Side-chain edits in a minibinder against an actinomycete mRNA interferase

The target was an mRNA interferase from Actinomycetes, with this sequence: MADACSSVRAGDVVWAELDPVHGREQGGRRPVVVVSGDDYNALVDTLLFVVPVTSVDRGWPNHVRLTGHLNLDRASWALTEQLRAISRERVHGLAGAVDDETLGRIRTWISTFLDL

The starting design was a helical minibinder of 76 residues: SQEEEDERAKQDFKARLRENLAILGIEPGEAERGVDFLAEEYDAQGWREYLSQPPAGALWQAYMMFGAFQSKEAAR

Predicted starting complex, target first:
Amino acid sequence: MADACSSVRAGDVVWAELDPVHGREQGGRRPVVVVSGDDYNALVDTLLFVVPVTSVDRGWPNHVRLTGHLNLDRASWALTEQLRAISRERVHGLAGAVDDETLGRIRTWISTFLDL
Amino acid sequence: SQEEEDERAKQDFKARLRENLAILGIEPGEAERGVDFLAEEYDAQGWREYLSQPPAGALWQAYMMFGAFQSKEAAR
């Protein structure tokens, strides 16, 4: 079954549909980095907190270059200012995982925006 | 056409973001600069993804996106 989606961990990169009303097109999926913590992910079975990923480098200091074991064809950046909750039902496959240093940088930018 | 749909999404994105920044108390002139910048930096996929969020999520994300815009301006 789809147990891989229920075992998602912090730092995983997954394919997700972020526009559920018009997610009929395959081009509506994009990679996202899971940033919610493993305790949260184990306890909350309906939602994840994610940041979207783009292959376009705009040079923003808060767009974090992804490194790790990734199944992505191009260099990619996490859009940390676009943190959002999504339903786990929108997750459609694993694309790898970022390393701990990269996850830490993503989380640091999120903390900065939230004044934590 | 796709071009017409994309332009509509762009204008809807700008309108929703402008409204949310006003709710957040952002000065209108600065808010409009942020709206224009963010609309040009994102694309139709990004505009539609923002528009698909529930109102509270969109308001929260407007806060973070405007912060990123201000941070980029300060660093230039």

Let us begin with the site, most of which lay in the target's loops. These supplied W60, P61 and N62, with R58 nearby, the stretch from L79 to L83, and L18, D19 and H22. The target's strands added R30 and R84, while W109, F113 and L114 offered a hydrophobic helical surface. The binder faced all this with its second, third and fourth helices and the loops between them. Both chains had a tryptophan at position 60, so I will always say whose I mean.

Each round made one edit to the working design, meaning the best variant up to that point, and was judged against it. The structures and binding effects, however plausible, were all computed rather than measured.

Round 1. Q53Y, in the binder loop after helix 3, was predicted to be severely damaging. The glutamine had rested against target R84, and with tyrosine there the model could no longer place the binder with confidence. Perhaps the rigid ring needed more room than the flexible amide, but there were no dependable new contacts to check that against.

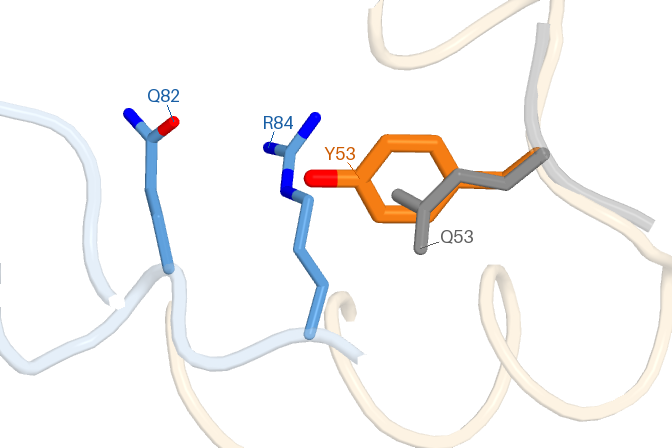
Binder edit Q53Y laid onto the earlier pose near target Q82 and R84, with the old side chain in gray, the new one in orange and target residues in blue. Dashes in these pictures mark polar contacts in a single prediction; some don't hold up in repeat predictions, and the text doesn't count them.

Round 2. With K72V, in binder helix 4, the modelled interaction became much stronger. Lysine and valine both lay against target W60, so the partner stayed the same. A compact, uncharged side chain plausibly suited the indole ring better than a long, charged one. Elsewhere, binder Q45 gained a hydrogen bond to target R30. K72V was carried forward into the working design.

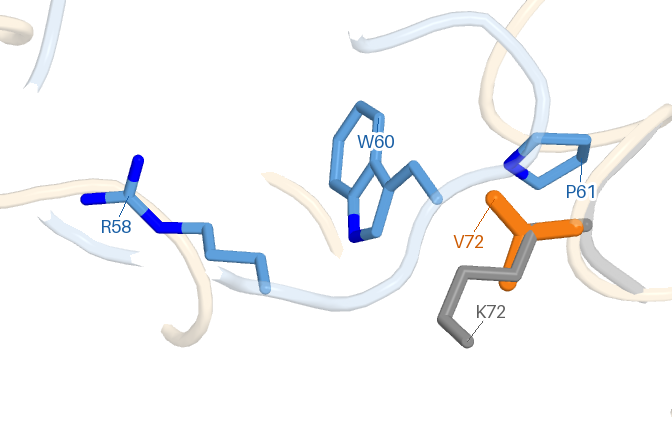
Binder edit K72V beside target R58, W60 and P61.

Round 3. Y42R changed the binder loop between helices 2 and 3, and the modelled interface deteriorated sharply. The tyrosine had leaned on target W60 and hydrogen-bonded to target E81, whereas arginine only grazed target R58, E81 and Q82. Binder L38 also lost its contact with target W60, and binder E41 its hydrogen bond to that ring. A positive charge near a glutamate was apparently no substitute for the tyrosine's fit.

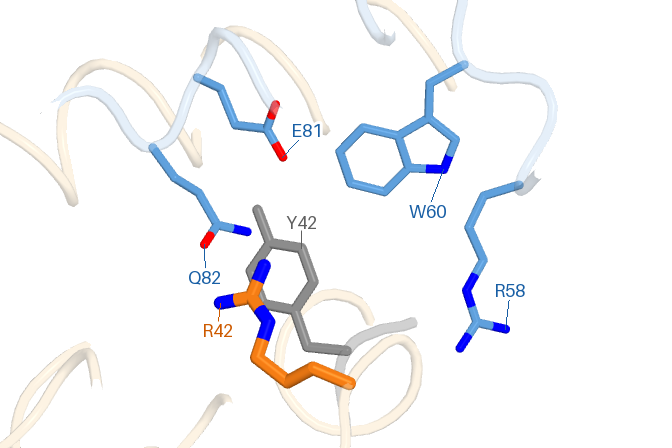
Binder edit Y42R among target R58, W60, E81 and Q82.

Round 4. The predicted effect of M64V, in binder helix 4, was strongly negative. Methionine had reached target E81, L83, F113 and L114, and the valine variant had no reliable bound arrangement. Valine is also hydrophobic, but it is short and branches close to the backbone, so it probably could not span this patch.

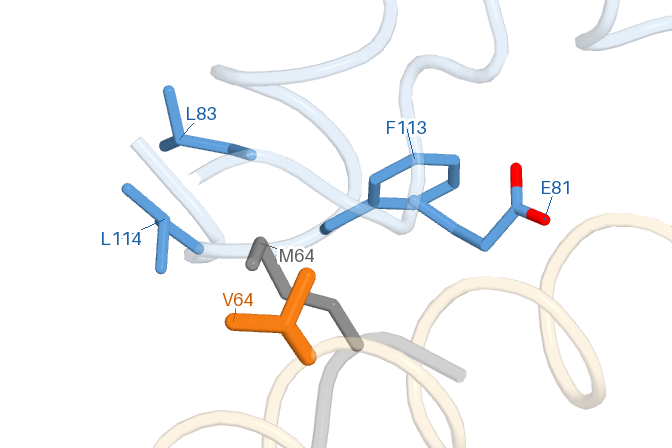
Binder edit M64V with target E81, L83, F113 and L114.

Round 5. Y42H, back in the binder's loop, made the design far less likely to bind, by the model. Histidine formed a hydrogen bond to target Q82, but gave up the tyrosine's contact with target W60 and its bond to target E81. Taken with the arginine result, this suggested that the position needed both a sizeable ring and a hydroxyl able to reach the glutamate.

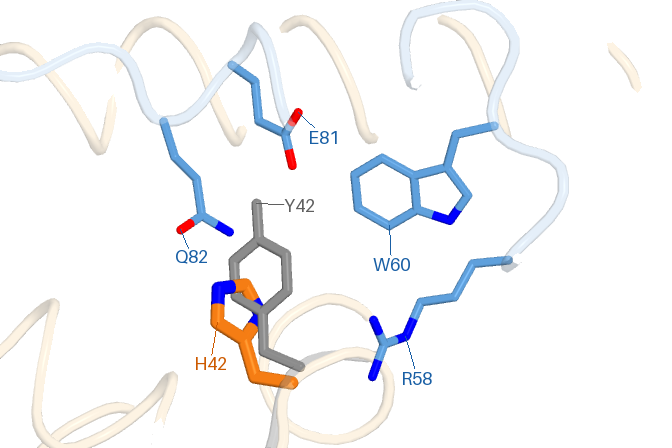
Binder edit Y42H near target R58, W60, E81 and Q82.

Round 6. A68Y, in binder helix 4, was predicted to be highly damaging. The alanine's methyl group had nestled among target W60, E81 and F113, and with tyrosine the binder's placement became uncertain. I would infer that the helix sat too close to the target here to admit a large ring.

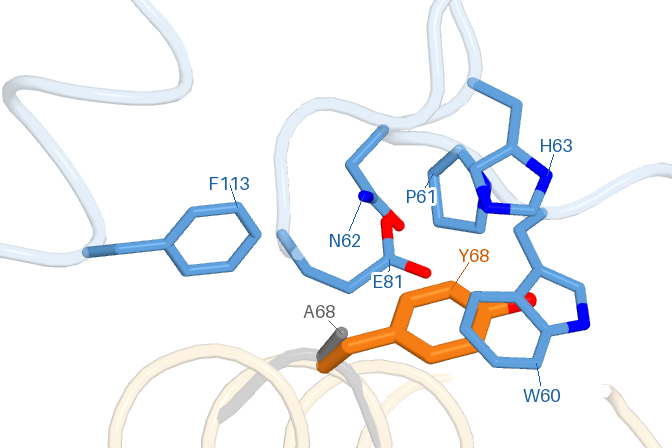
Binder edit A68Y laid onto the earlier pose, with target residues including W60, E81 and F113.

Round 7. After M65Y, also in binder helix 4, the modelled interaction was much weaker. Tyrosine kept the methionine's contact with target E81 and added target Q82, while binder Q61 and Y63 gained hydrogen bonds to the target's backbone. However, binder E49 and Q53 lost contacts with target R84, and binder Q45 lost its bond to target R30. The ring may have been accommodated only by shifting the rest of the interface.

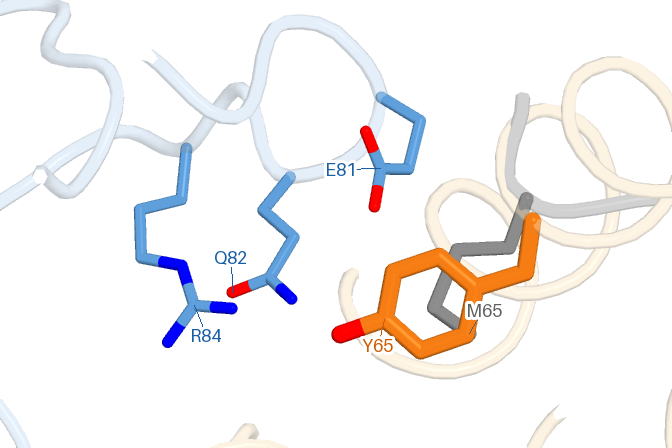
Binder edit M65Y beside target E81, Q82 and R84.

Round 8. Q45D, in binder helix 3, had a large negative predicted effect. Glutamine had lain along target R30 and hydrogen-bonded to it. You might expect an acid to suit that arginine, yet aspartate made no lasting contact with the target, probably because it was too short. Further along the helix, binder E49 lost its packing against target R30, and binder S52 its bond to the backbone of target L18.

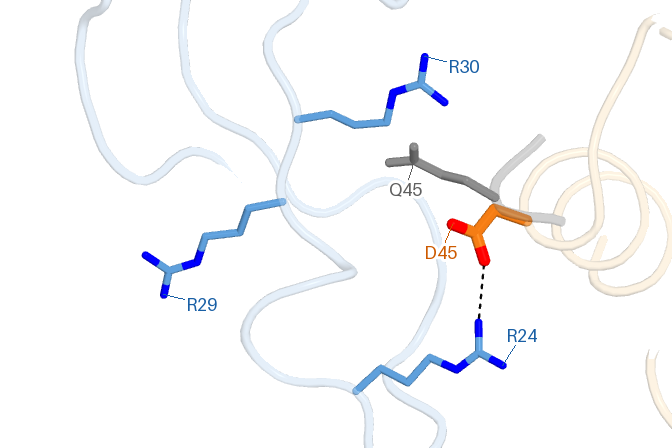
Binder edit Q45D with target R24, R29 and R30.

Round 9. With L38D, in binder helix 2, the modelled interface deteriorated badly. Leucine had been part of the group surrounding target W60, and the aspartate variant could not be positioned with any certainty. The likely cost was trading a hydrophobic contact for a charge that prefers water.

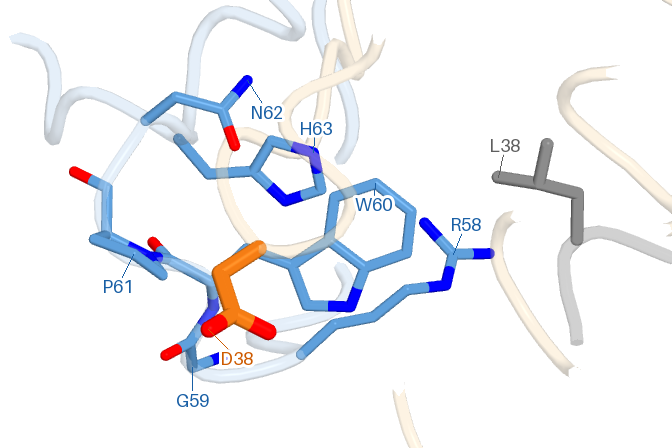
Binder edit L38D laid onto the earlier pose, beside the target stretch from R58 to H63.

Round 10. E49D shortened a side chain in binder helix 3, and the modelled interaction got far weaker. The salt bridge to target R30 survived, as did the hydrogen bond from this residue's backbone to target R84. What disappeared was the glutamate's close packing against target L18 and R30. That pointed to length mattering even when charge was preserved.

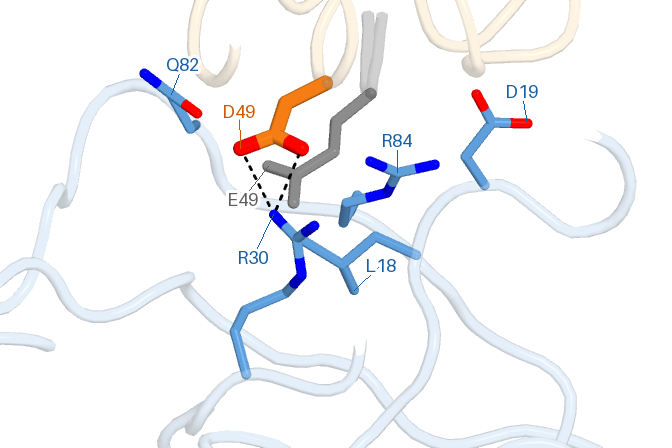
Binder edit E49D with target residues including L18, R30 and R84.

Round 11. L38P, in binder helix 2, left the design much less likely to bind, by the model. The leucine that had touched target W60 was gone, and no convincing complex emerged. Proline may also have distorted the helix, though losing the leucine's hydrophobic surface could account for both results at this position.

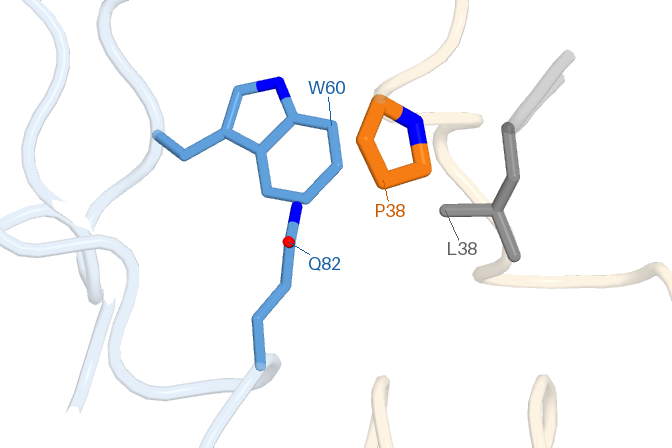
Binder edit L38P laid onto the earlier pose near target W60 and Q82.

Round 12. M65H, in binder helix 4, was predicted to be very damaging. Histidine touched target Q82 in place of E81. Binder S71 picked up target W109, but binder A68 parted from target F113, and binder S52 lost its bond to the backbone of target L18. Both rings tried at this position had fared poorly, which suggested a need for methionine's slender, flexible shape.

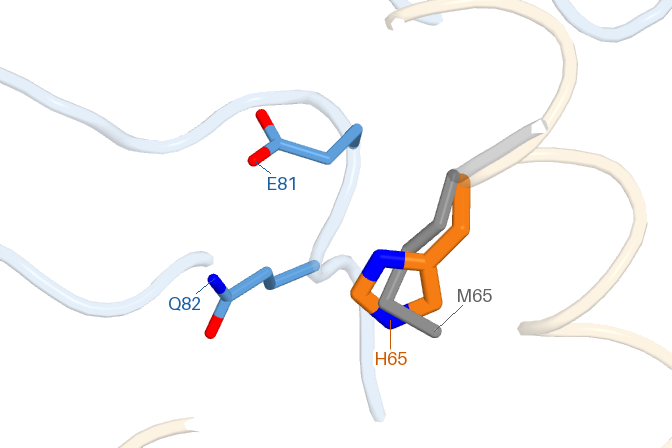
Binder edit M65H beside target E81 and Q82.

Round 13. For M64F, in binder helix 4, the predicted effect was negative, though less so than for valine. Phenylalanine reached the same target residues as methionine: E81, L83, F113 and L114. Meanwhile the binder's own W60 lost touch with target L114, and binder S52 switched its hydrogen bond from the backbone of target L18 to target D19. The ring seemed to have the necessary reach without the same adaptable fit.

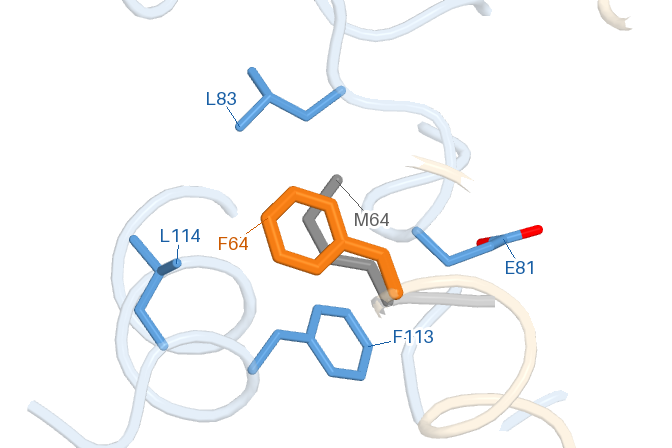
Binder edit M64F among target E81, L83, F113 and L114.

Round 14. G46E, in binder helix 3, was predicted to be advantageous. Glycine had made no consistent contact, whereas glutamate formed a salt bridge with target R58 and a hydrogen bond with target Q82. Engaging these polar partners apparently outweighed the loss of the hydrogen bond between binder Q45 and target R30. G46E joined K72V in the working design.

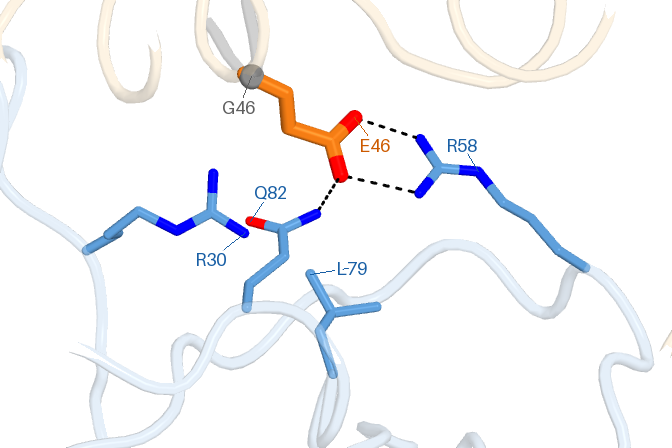
Binder edit G46E with target R30, R58, L79 and Q82.

Round 15. S71L, in binder helix 4, left the modelled interaction about as strong as before. Serine had only brushed target P61 and W109, while leucine settled against both and against target N62. The contacts alone did not explain why the extra packing brought no gain, and the edit was not kept.

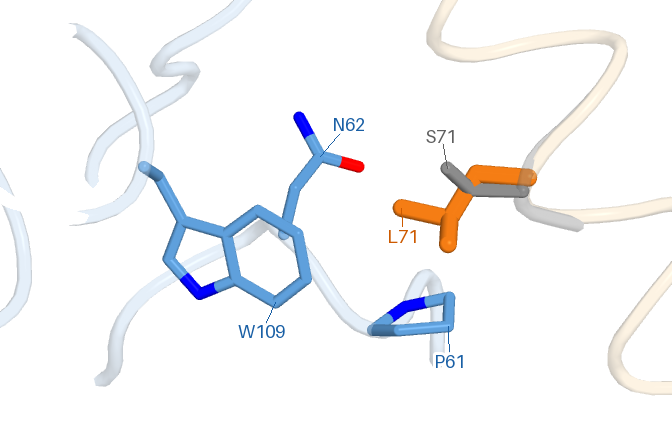
Binder edit S71L near target P61, N62 and W109.

Round 16. G67K, in the same binder helix, was predicted to be tolerated, with no clear benefit. Lysine lay against target F113, which glycine had scarcely reached, and binder W60 gained a contact with target L83. The cost of restraining a flexible side chain may have offset the added packing. The working design kept its glycine.

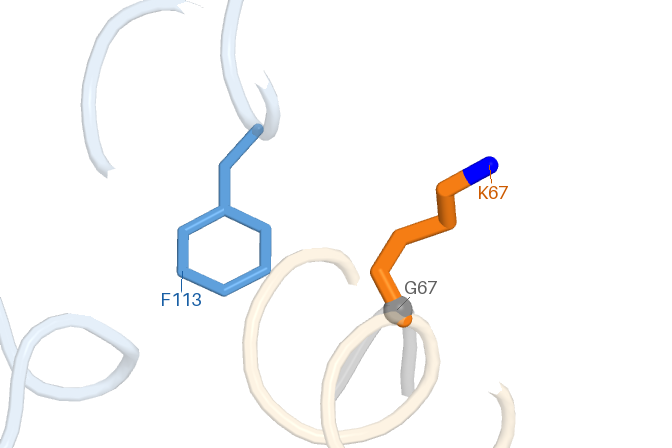
Binder edit G67K beside target F113.

Round 17. The predicted effect of R48S, in binder helix 3, was roughly neutral. Arginine had rested on target H22, and serine instead made a hydrogen bond to target D19. One modest interaction seemed to replace another, and the working design stayed unchanged.

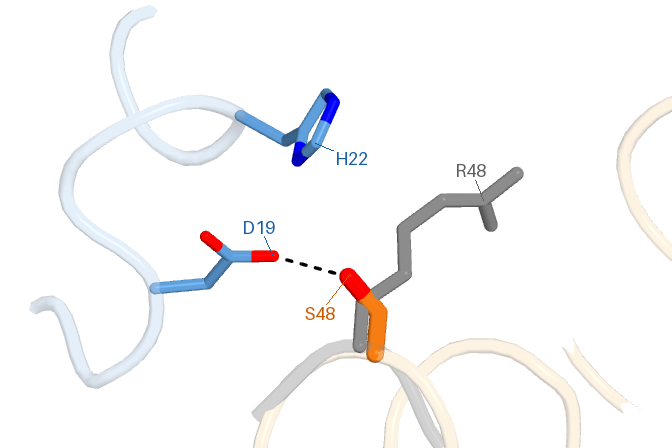
Binder edit R48S with target D19 and H22.

Round 18. With R48Y, at the same binder position, the modelled interface neither improved nor deteriorated appreciably. Tyrosine preserved the contact with target H22. Elsewhere, binder Q61 gained a bond to the backbone of target Q82, and binder Q53 lost contact with target R84. Since arginine, serine and tyrosine fared alike, this position probably demanded little. The edit was not carried forward.

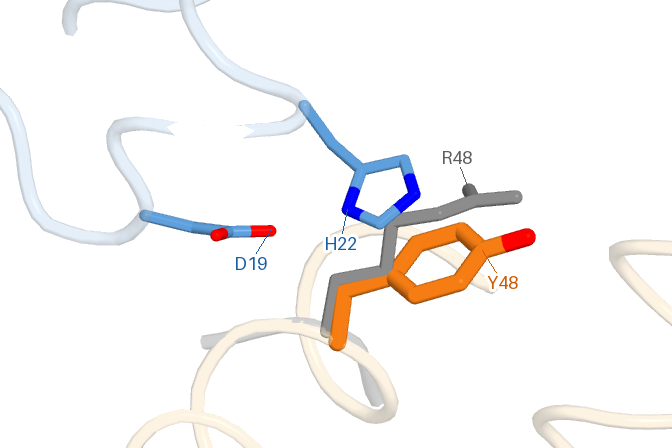
Binder edit R48Y with target D19 and H22.

The best design overall therefore carried G46E/K72V. It was predicted to be far more favorable for binding than the start, and its interface was modelled with confidence.

Its sequence was: SQEEEDERAKQDFKARLRENLAILGIEPGEAERGVDFLAEEYDAQEWREYLSQPPAGALWQAYMMFGAFQSVEAAR

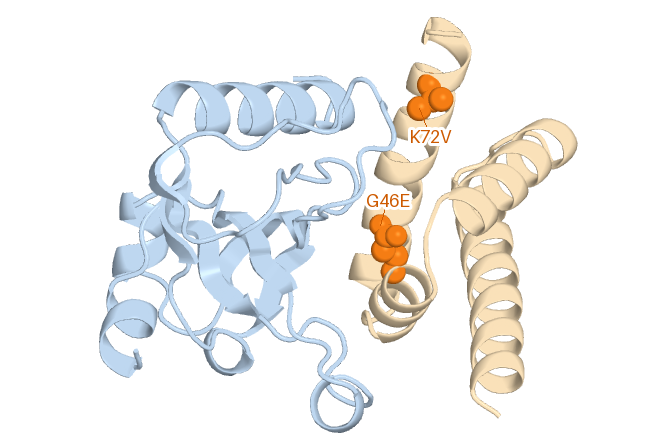
The whole final complex, with the target in pale blue, the binder in pale orange and the side chains changed by G46E/K72V as orange spheres.

So what did this target want from a binder? First, the predictions favored a snug, largely hydrophobic surround for target W60. Binder F37, L38, Y42, A68 and V72 provided it, with binder E41 adding a hydrogen bond. Within that group, the preferred choices were leucine at 38, a small side chain at 68, valine over lysine at 72, and a tyrosine at 42 that could also bond to target E81. Second, they favored flexible methionines at binder positions 64 and 65, the former reaching target L83 and F113 and both lying against target E81.

Third, they favored polar side chains long enough to meet the target's arginines: binder Q45 and E49 at target R30, binder E46 at target R58, and binder Q53 at target R84. Binder positions 48, 67 and 71 accepted the substitutions tried without a predicted gain.

The things to avoid on the binder, by the model, were shortening 45, 49 or 64, putting rings at 53, 64, 65 or 68, replacing Y42 with arginine or histidine, and placing aspartate or proline at 38. Extra contacts alone were a poor guide, because the predictions favored side chains whose length and shape suited the site as well as their chemistry did.